User: The target is a bacterial CoA-binding domain-containing protein.

Target sequence: MPDNPSLDLLTVLDTADTIAVVGCSATPTRTSHKIARYLQDRGYRIVPVNPNYDEVLGEPCYPDLPSLPAAVNLDIVDIFRAPEHTADMVRSTIERVEQTDEHPVIWTQLGVSTTEAKAQAEEAGLPYVRNRCIKIEYDRLLA

Starting minibinder: QYLSEEELESFRARAEESVAYLKELLEGNEEESREVLVDHFSMNLPDFSEEEILEAFNEFFNQ

This is the structural model for those sequences.
């Protein structure tokens, strides 16, 4: 595995319950929506994060990661944003975990990762998945 | 909406990595690979149409 050889994606996906989908669109033809639905259909709790919507896929949608209720325990933060925003999303995750008992995996979709975002996640001790499609990995590892 | 040479090179590097990943995992299914790439990269390049993005990927699939 290119960026964290000790990180076992099968274990990450098999043990996760709650996935924040950052940049989750309400538009059914968008990749972030299709993948969020795919994960929901597989039994994950999806927490959509997008300032443009109040609800996605029947779930409350929050404008950013700090606004999520403290009772939500994130296992994966799945990022579908343009790469210039990825470091900000990692910083928001770090800010949240400083106030919670969460230890989420930062998951960057294809073309999303940046050197800055990866370095920040690693400095904070958060596991980091670089540029992988979570649906394809689920299909490969668990389907 | 026209990419600079530097932007094109950056896009190609990210696209090349993603194409290699998908070729391995989708067993060379080019149609599915193109769909996944266009879906993902259209979010990253809002100034470009899906057709323009697909054209940029053709180099990788024709090799």
């Amino acid at each position: 595995m290119p960026d964290n050889p000790s990180l076992d994606l099968l274990t990450v996906l098999d043990t996760a319950d709650t996935i924040a989908v950052v940049g989750c669109s309400a538009t059914p033809t968008r990749t972030s929506h299709k993948i969020a639905r795919y994960l929901q259909d597989r039994g994950y709790r999806i927490v959509p994060v997008n300032p443009n919507y109040d609800e996605v896929l029947g779930e409350p949608c929050y404008p950013d990661l700090p606004s999520l209720p403290a009772a939500v325990n994130l296992d994966i933060v799945d990022i579908f944003r343009a790469p210039e925003h990825t470091a900000d999303m990692v910083r928001s995750t770090i800010e949240r975990v400083e106030q919670t008992d969460e230890h989420p995996v930062i998951w960057t979709q294809l073309g999303v990762s940046t050197t800055e975002a990866k370095a920040q996640a690693e400095e904070a001790g958060l596991p980091y998945v670089r540029n992988r499609c979570i649906k394809i990995e689920y299909d490969r590892l668990l389907a | 909406q026209y990419l600079s040479e530097e932007e094109l090179e950056s896009f190609r590097a990210r696209a090349e990595e993603s194409v290699a990943y998908l070729k391995e995992l989708l067993e060379g299914n080019e149609e599915e690979s193109r769909e996944v790439l266009v879906d993902h990269f259209s979010m990253n390049l809002p100034d470009f149409s899906e057709e323009e993005i697909l054209e940029a990927f053709n180099e990788f699939f024709n090799q």

Advisor: Every structure and binding outcome discussed here is computed, not measured.

User: What does E17R do to the binder?

Advisor: Predicted affinity is lower. Glu17, on the first helix, forms a salt bridge with target Arg130. Arginine probably turns that attraction into repulsion, though the new complex cannot be placed reliably.

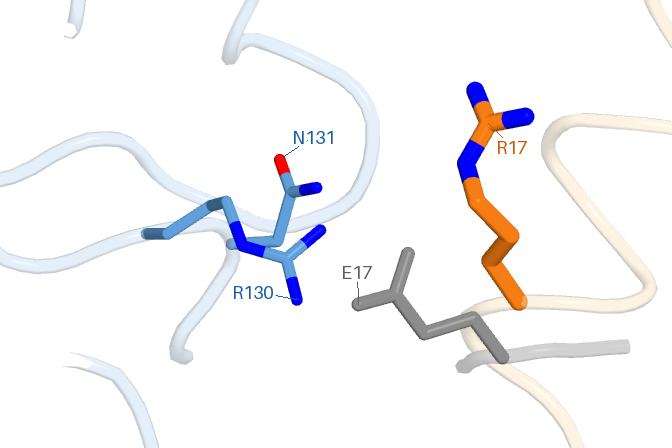
E17R beside target Arg130 and Asn131, with the old side chain gray, the new one orange and target residues blue. Throughout, dashed lines are the polar contacts of just the one model drawn; a bond that most other predictions lack is treated as absent in the text.

User: And S42A, on the second helix?

Advisor: It is predicted to be neutral. Ser42 only grazes target Arg30 and alanine makes no lasting contact, so little seems at stake. The starting design remains the template.

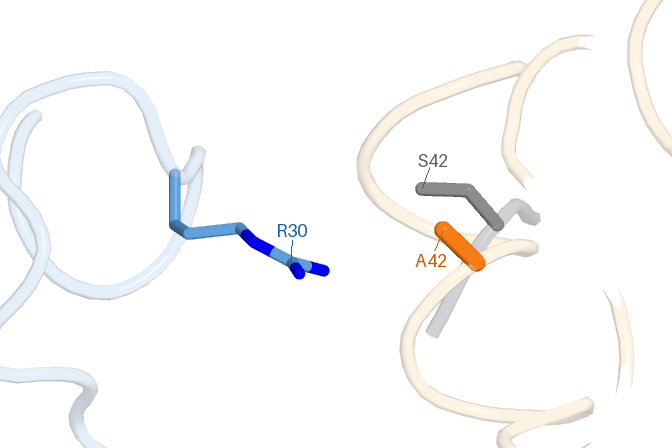
S42A near target Arg30.

User: What about H40W with N44L?

Advisor: Computed binding goes down. His40 sits against target Thr31, Leu110 and Cys133 and hydrogen-bonds to Gln109, while binder Asn44 makes only glancing contact. Tryptophan may be too bulky, but the new pose is uncertain and either substitution could be responsible.

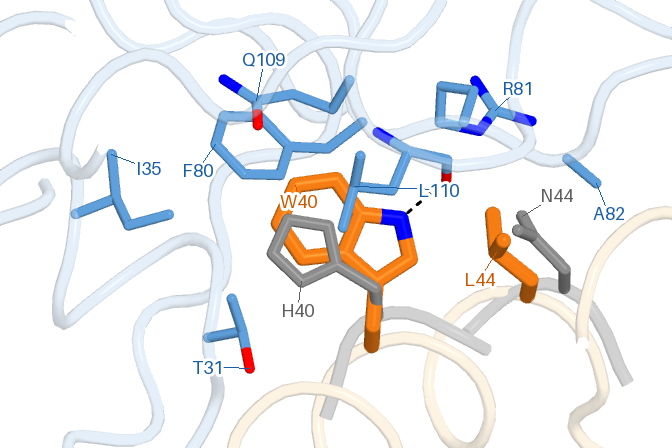
H40W and N44L with target Thr31, Phe80, Gln109 and Leu110.

User: How does N44V fare?

Advisor: Predicted binding is improved, and this design becomes the template. Where asparagine hardly engages, valine rests on target Pro83 and Gly111, suggesting that this patch suits a compact nonpolar group.

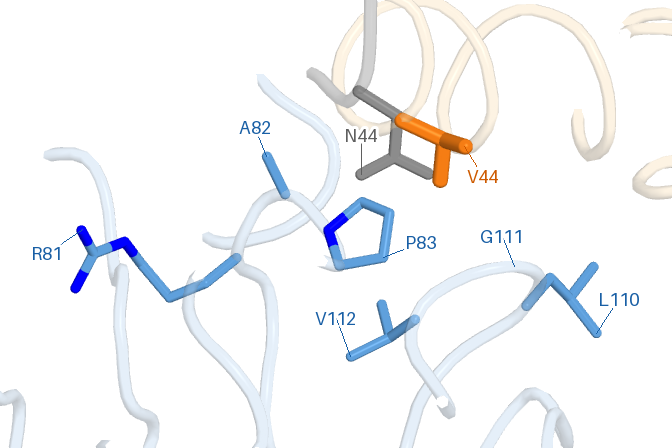
N44V beside target Pro83 and Gly111.

User: What happens with Y21K?

Advisor: The modelled interaction gets much weaker. Tyr21, on the first helix, lies against target Leu110, Arg132 and Glu137, and hydrogen-bonds to Glu137 and the Cys133 backbone. Lysine gives no dependable pose, presumably because it cannot replace both ring and hydroxyl.

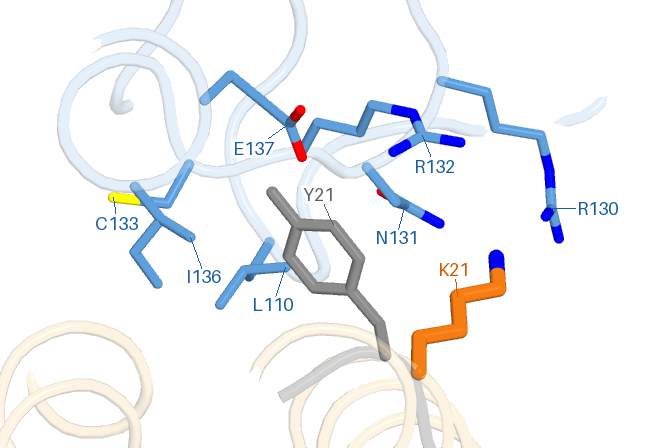
Y21K among target Leu110, Arg132, Cys133 and Glu137.

User: And next door, L22Q?

Advisor: Predicted affinity is far lower. Leu22 meets target Leu110, a hydrophobic pairing that a polar amide probably spoils. The resulting pose is too uncertain to describe.

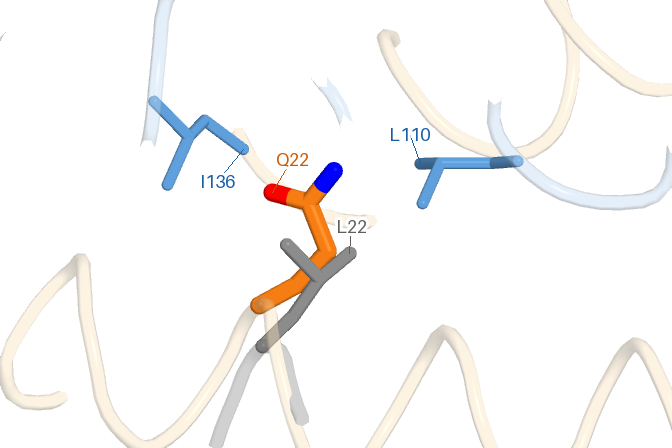
L22Q near target Leu110 and Ile136.

User: What does M43W do?

Advisor: It is predicted to be deleterious. Met43, on the second helix, contacts target Phe80 and Arg81. Tryptophan leans on target Arg30 instead, and binder Val44 loses target Gly111, so the large ring may fit poorly.

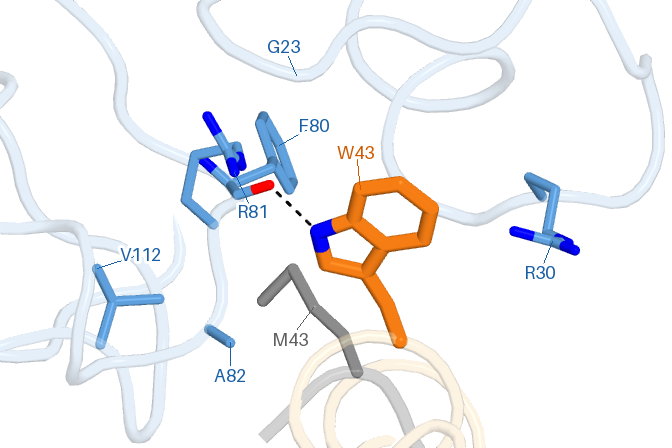
M43W with target Arg30, Phe80 and Arg81.

User: How about L22K with E35H?

Advisor: Computed binding goes down sharply, leaving no trustworthy pose. Glu35 has no stable target contact, so replacing Leu22 with a charge beside target Leu110 is the likelier cause. That agrees with L22Q, though this design cannot separate the two substitutions.

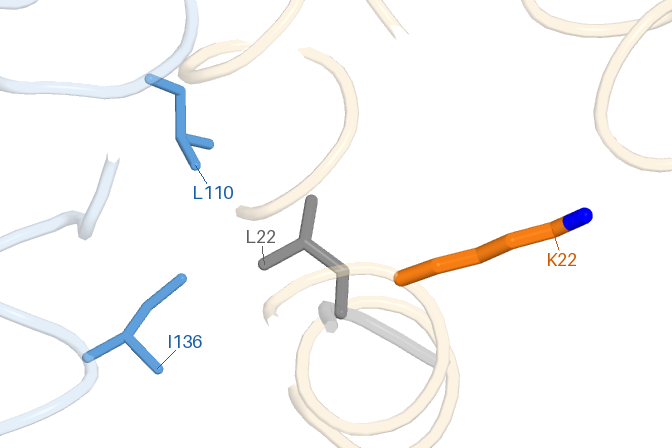
L22K near target Leu110 and Ile136.

User: And E32R with M43E?

Advisor: Predicted affinity is much higher, and both enter the template. Unlike Glu32, binder Arg32 reaches the target, forming a salt bridge with Asp139 despite nearby Lys135. Binder Glu43 keeps methionine's contact with target Phe80, pairs with Arg30, and hydrogen-bonds to Ser32 and the backbones of Thr31 and Ser32. Binder Arg14 also gains contacts, while Asp39 loses its salt bridge to target Lys34. The new polar network plausibly helps, but neither substitution can be credited alone.

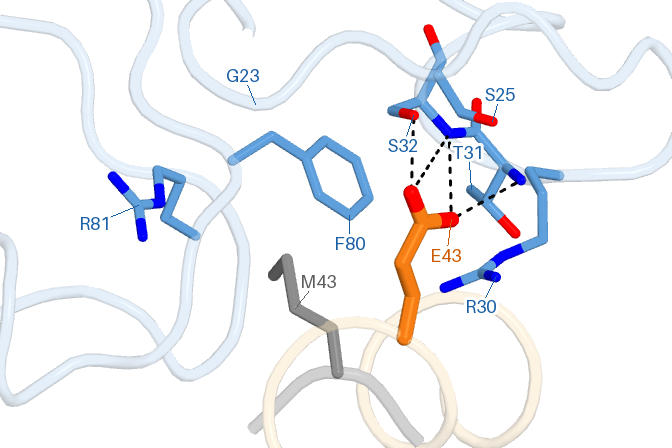
M43E with target Arg30, Thr31, Ser32 and Phe80.

User: What comes of R14K?

Advisor: Predicted binding is greatly reduced. Arg14, on the first helix, rests on target Pro83 and Gly111 and hydrogen-bonds to the Gly111 and Ser113 backbones. Lysine merely brushes Gly111, and several contacts elsewhere disappear. The guanidinium group appears to supply something that charge alone cannot.

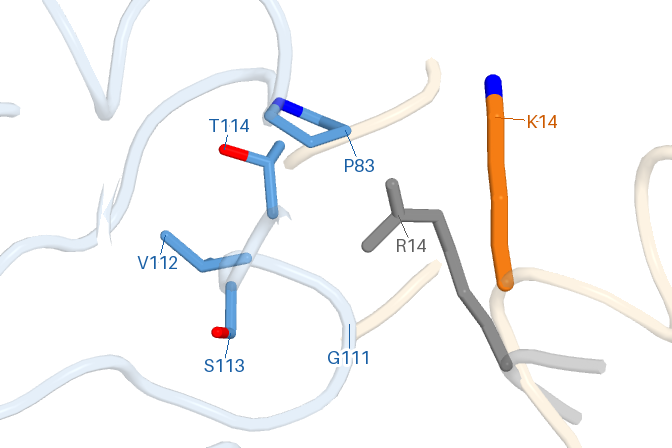
R14K beside target Pro83, Gly111 and Ser113.

User: What about D39A with F41W?

Advisor: The modelled interaction gets weaker. Ala39 retains aspartate's packing and backbone hydrogen bond with target Thr31. Phe41 touches target Leu110 and Gly111, whereas tryptophan keeps only Leu110, and binder Arg14 also stops packing against Gly111. Either substitution could contribute.

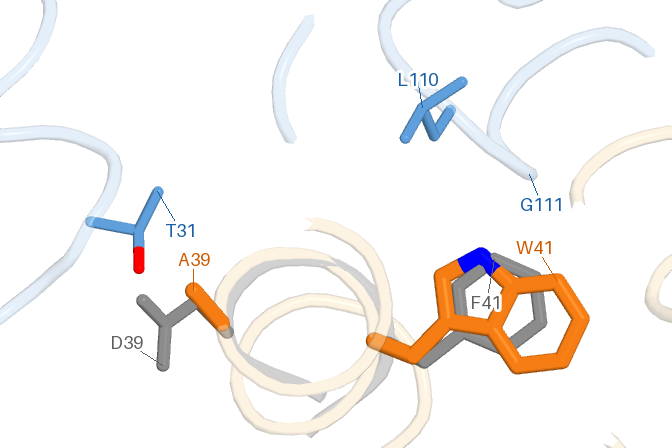
D39A and F41W with target Thr31, Leu110 and Gly111.

User: And D39S by itself?

Advisor: It is predicted to be strongly deleterious. Serine keeps the same contacts with target Thr31, so these do not explain the result. Farther away, binder Tyr21 loses its bond to target Cys133, and binder Leu22 and Leu26 lose their hydrophobic contacts.

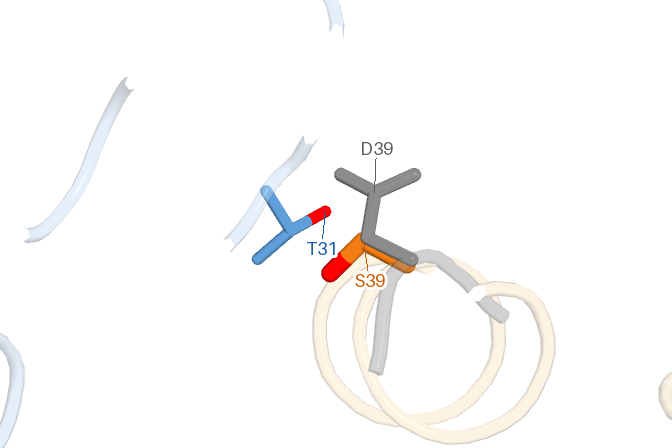
D39S beside target Thr31.

User: What does L25A do?

Advisor: Computed binding goes up, making this the new template. Leu25, on the first helix, touches target Ile136 and Arg140, while alanine touches only Arg140. Binder Ser18 gains a hydrogen bond to target Asn131 as binder Glu17 trades its own for packing, and binder Arg32 loses its salt bridge. A smaller side chain may let the helix settle differently.

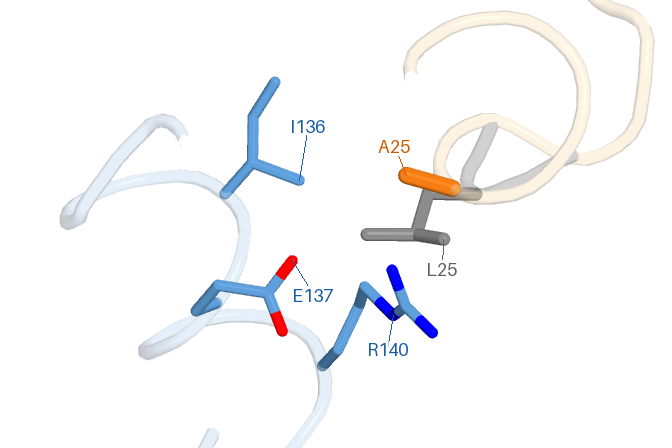
L25A near target Ile136 and Arg140.

User: How does V44Q fare?

Advisor: Predicted affinity is much lower. In this template, Val44 nestles against target Phe80, Arg81, Gly111 and Val112. Glutamine keeps only Gly111 and adds a hydrogen bond to the target's Leu110 backbone, apparently a poor exchange for that packing.

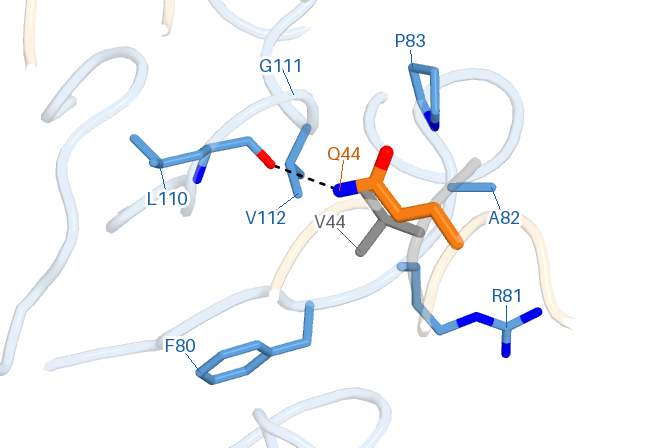
V44Q among target Phe80, Arg81, Leu110, Gly111 and Val112.

User: And E17D?

Advisor: Predicted binding is essentially unchanged, so Glu17 stays. Aspartate preserves the salt bridge with target Arg130 and hydrogen-bonds to Asn131 instead of packing against it. Given E17R, charge seems to matter more than length.

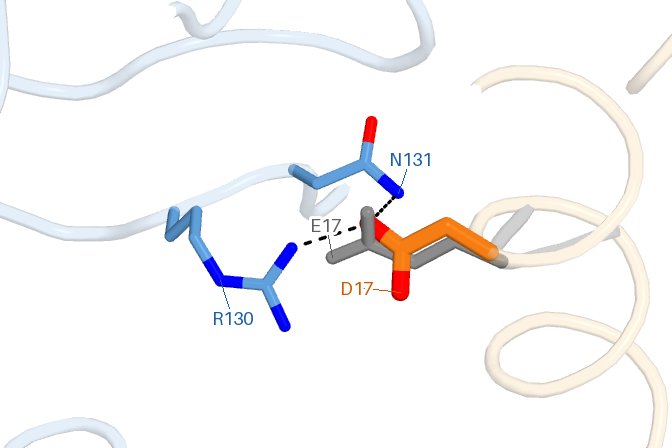
E17D beside target Arg130 and Asn131.

User: What about S4T?

Advisor: The substitution is predicted to be neutral and is not kept. In this binder loop, neither serine nor threonine steadily touches the target.

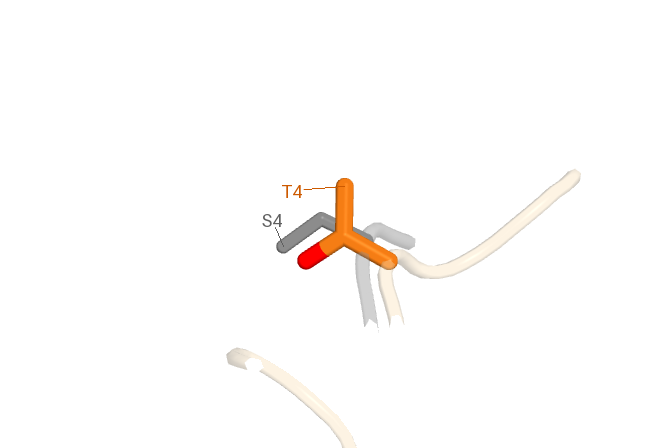
S4T, with no target residue close enough to draw.

User: What happens with E43Q?

Advisor: Computed binding stays about level, and the template keeps Glu43. Glutamine loses the salt bridge to target Arg30 but retains the packing and the hydrogen bonds to Thr31 and Ser32. Those contacts therefore seem more important than the charge.

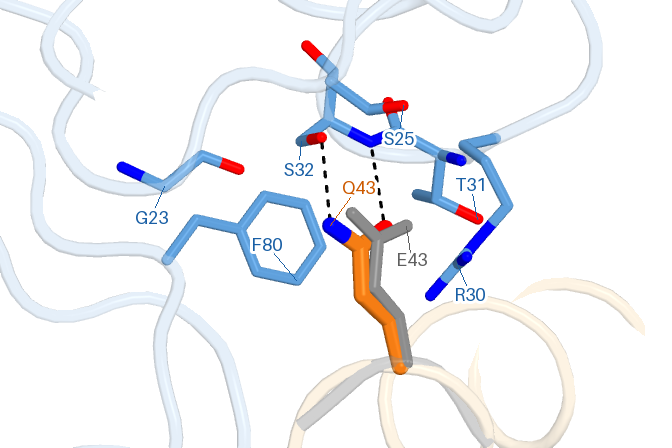
E43Q with target Arg30, Thr31, Ser32 and Phe80.

User: How about A25I with H40E?

Advisor: The modelled interaction gets far weaker. Ile25 regains contact with target Ile136. Glu40 keeps histidine's hydrogen bond to target Gln109 and its contacts with Leu110 and Cys133, but loses Phe80. A charge in these largely nonpolar surroundings may be costly, as may renewed bulk at binder position 25; the effects are not separated.

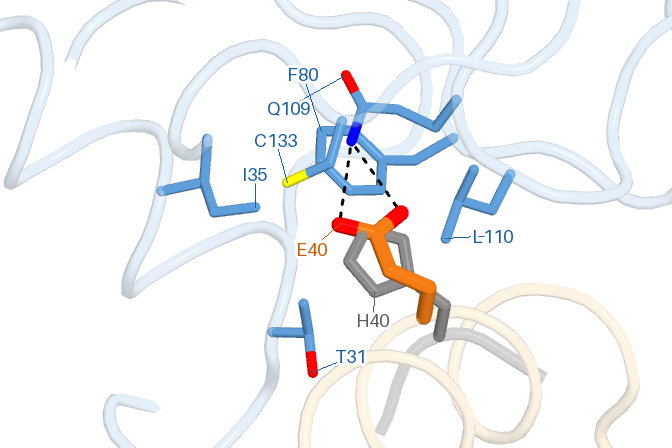
H40E among target Phe80, Gln109, Leu110 and Cys133.

User: And V36L with D39L?

Advisor: Predicted binding is sharply reduced. Like valine, Leu36 touches target Ile136. Leu39 keeps the backbone hydrogen bond to target Thr31 but no longer packs there, and binder Arg14 and Ser18 lose hydrogen bonds to target Ser113 and Asn131, respectively. Either leucine might shift the binder.

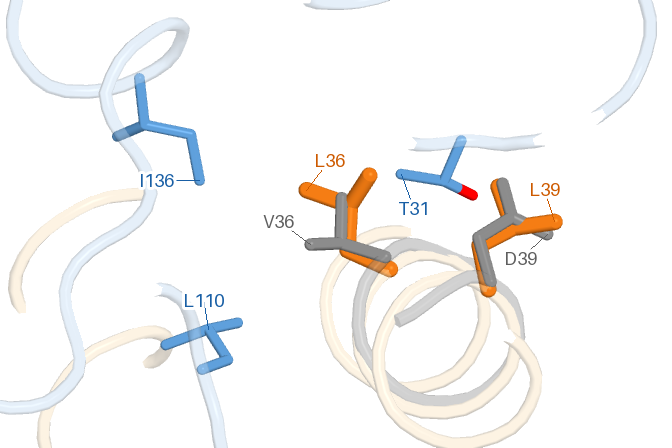
V36L and D39L with target Thr31, Leu110 and Ile136.

User: Which design is best overall?

Advisor: The one carrying L25A, E32R, M43E and N44V. Its predicted affinity is far higher than the starting design's, and its interface is modelled with confidence.

Final sequence: QYLSEEELESFRARAEESVAYLKEALEGNEERSREVLVDHFSEVLPDFSEEEILEAFNEFFNQ

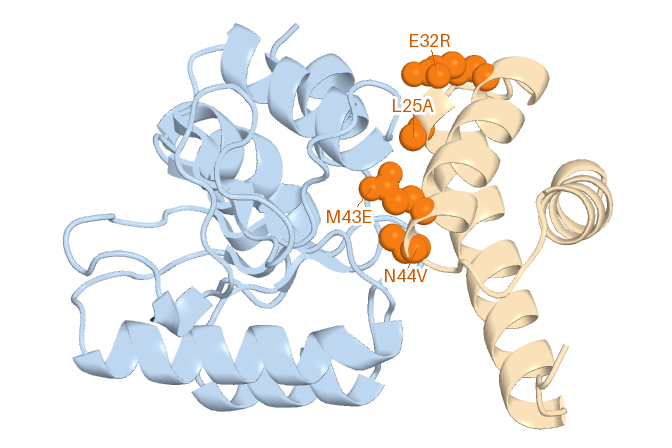
The final complex, with the target pale blue, the binder pale orange and side chains that differ from the start as orange spheres.

User: What does this target want from a binder?

Advisor: On the first helix, the predictions favor arginine at 14 to bond with the target backbone at Gly111 and Ser113, and an acid at 17 facing target Arg130. They also favor Tyr21 and Leu22 against target Leu110, with the tyrosine adding hydrogen bonds, and a small residue at 25.

On the second helix, they favor glutamate or glutamine at 43 to hydrogen-bond with target Thr31 and Ser32, and compact, nonpolar valine at 44. Aspartate is preferred at 39, for unclear reasons. Arg32, Val36, His40 and Phe41 are reasonable to keep, although each is changed only alongside another substitution.

The predictions argue against a positive charge at 17, lysine at 14 or 21, polar residues at 22 or 44, and tryptophan at 43.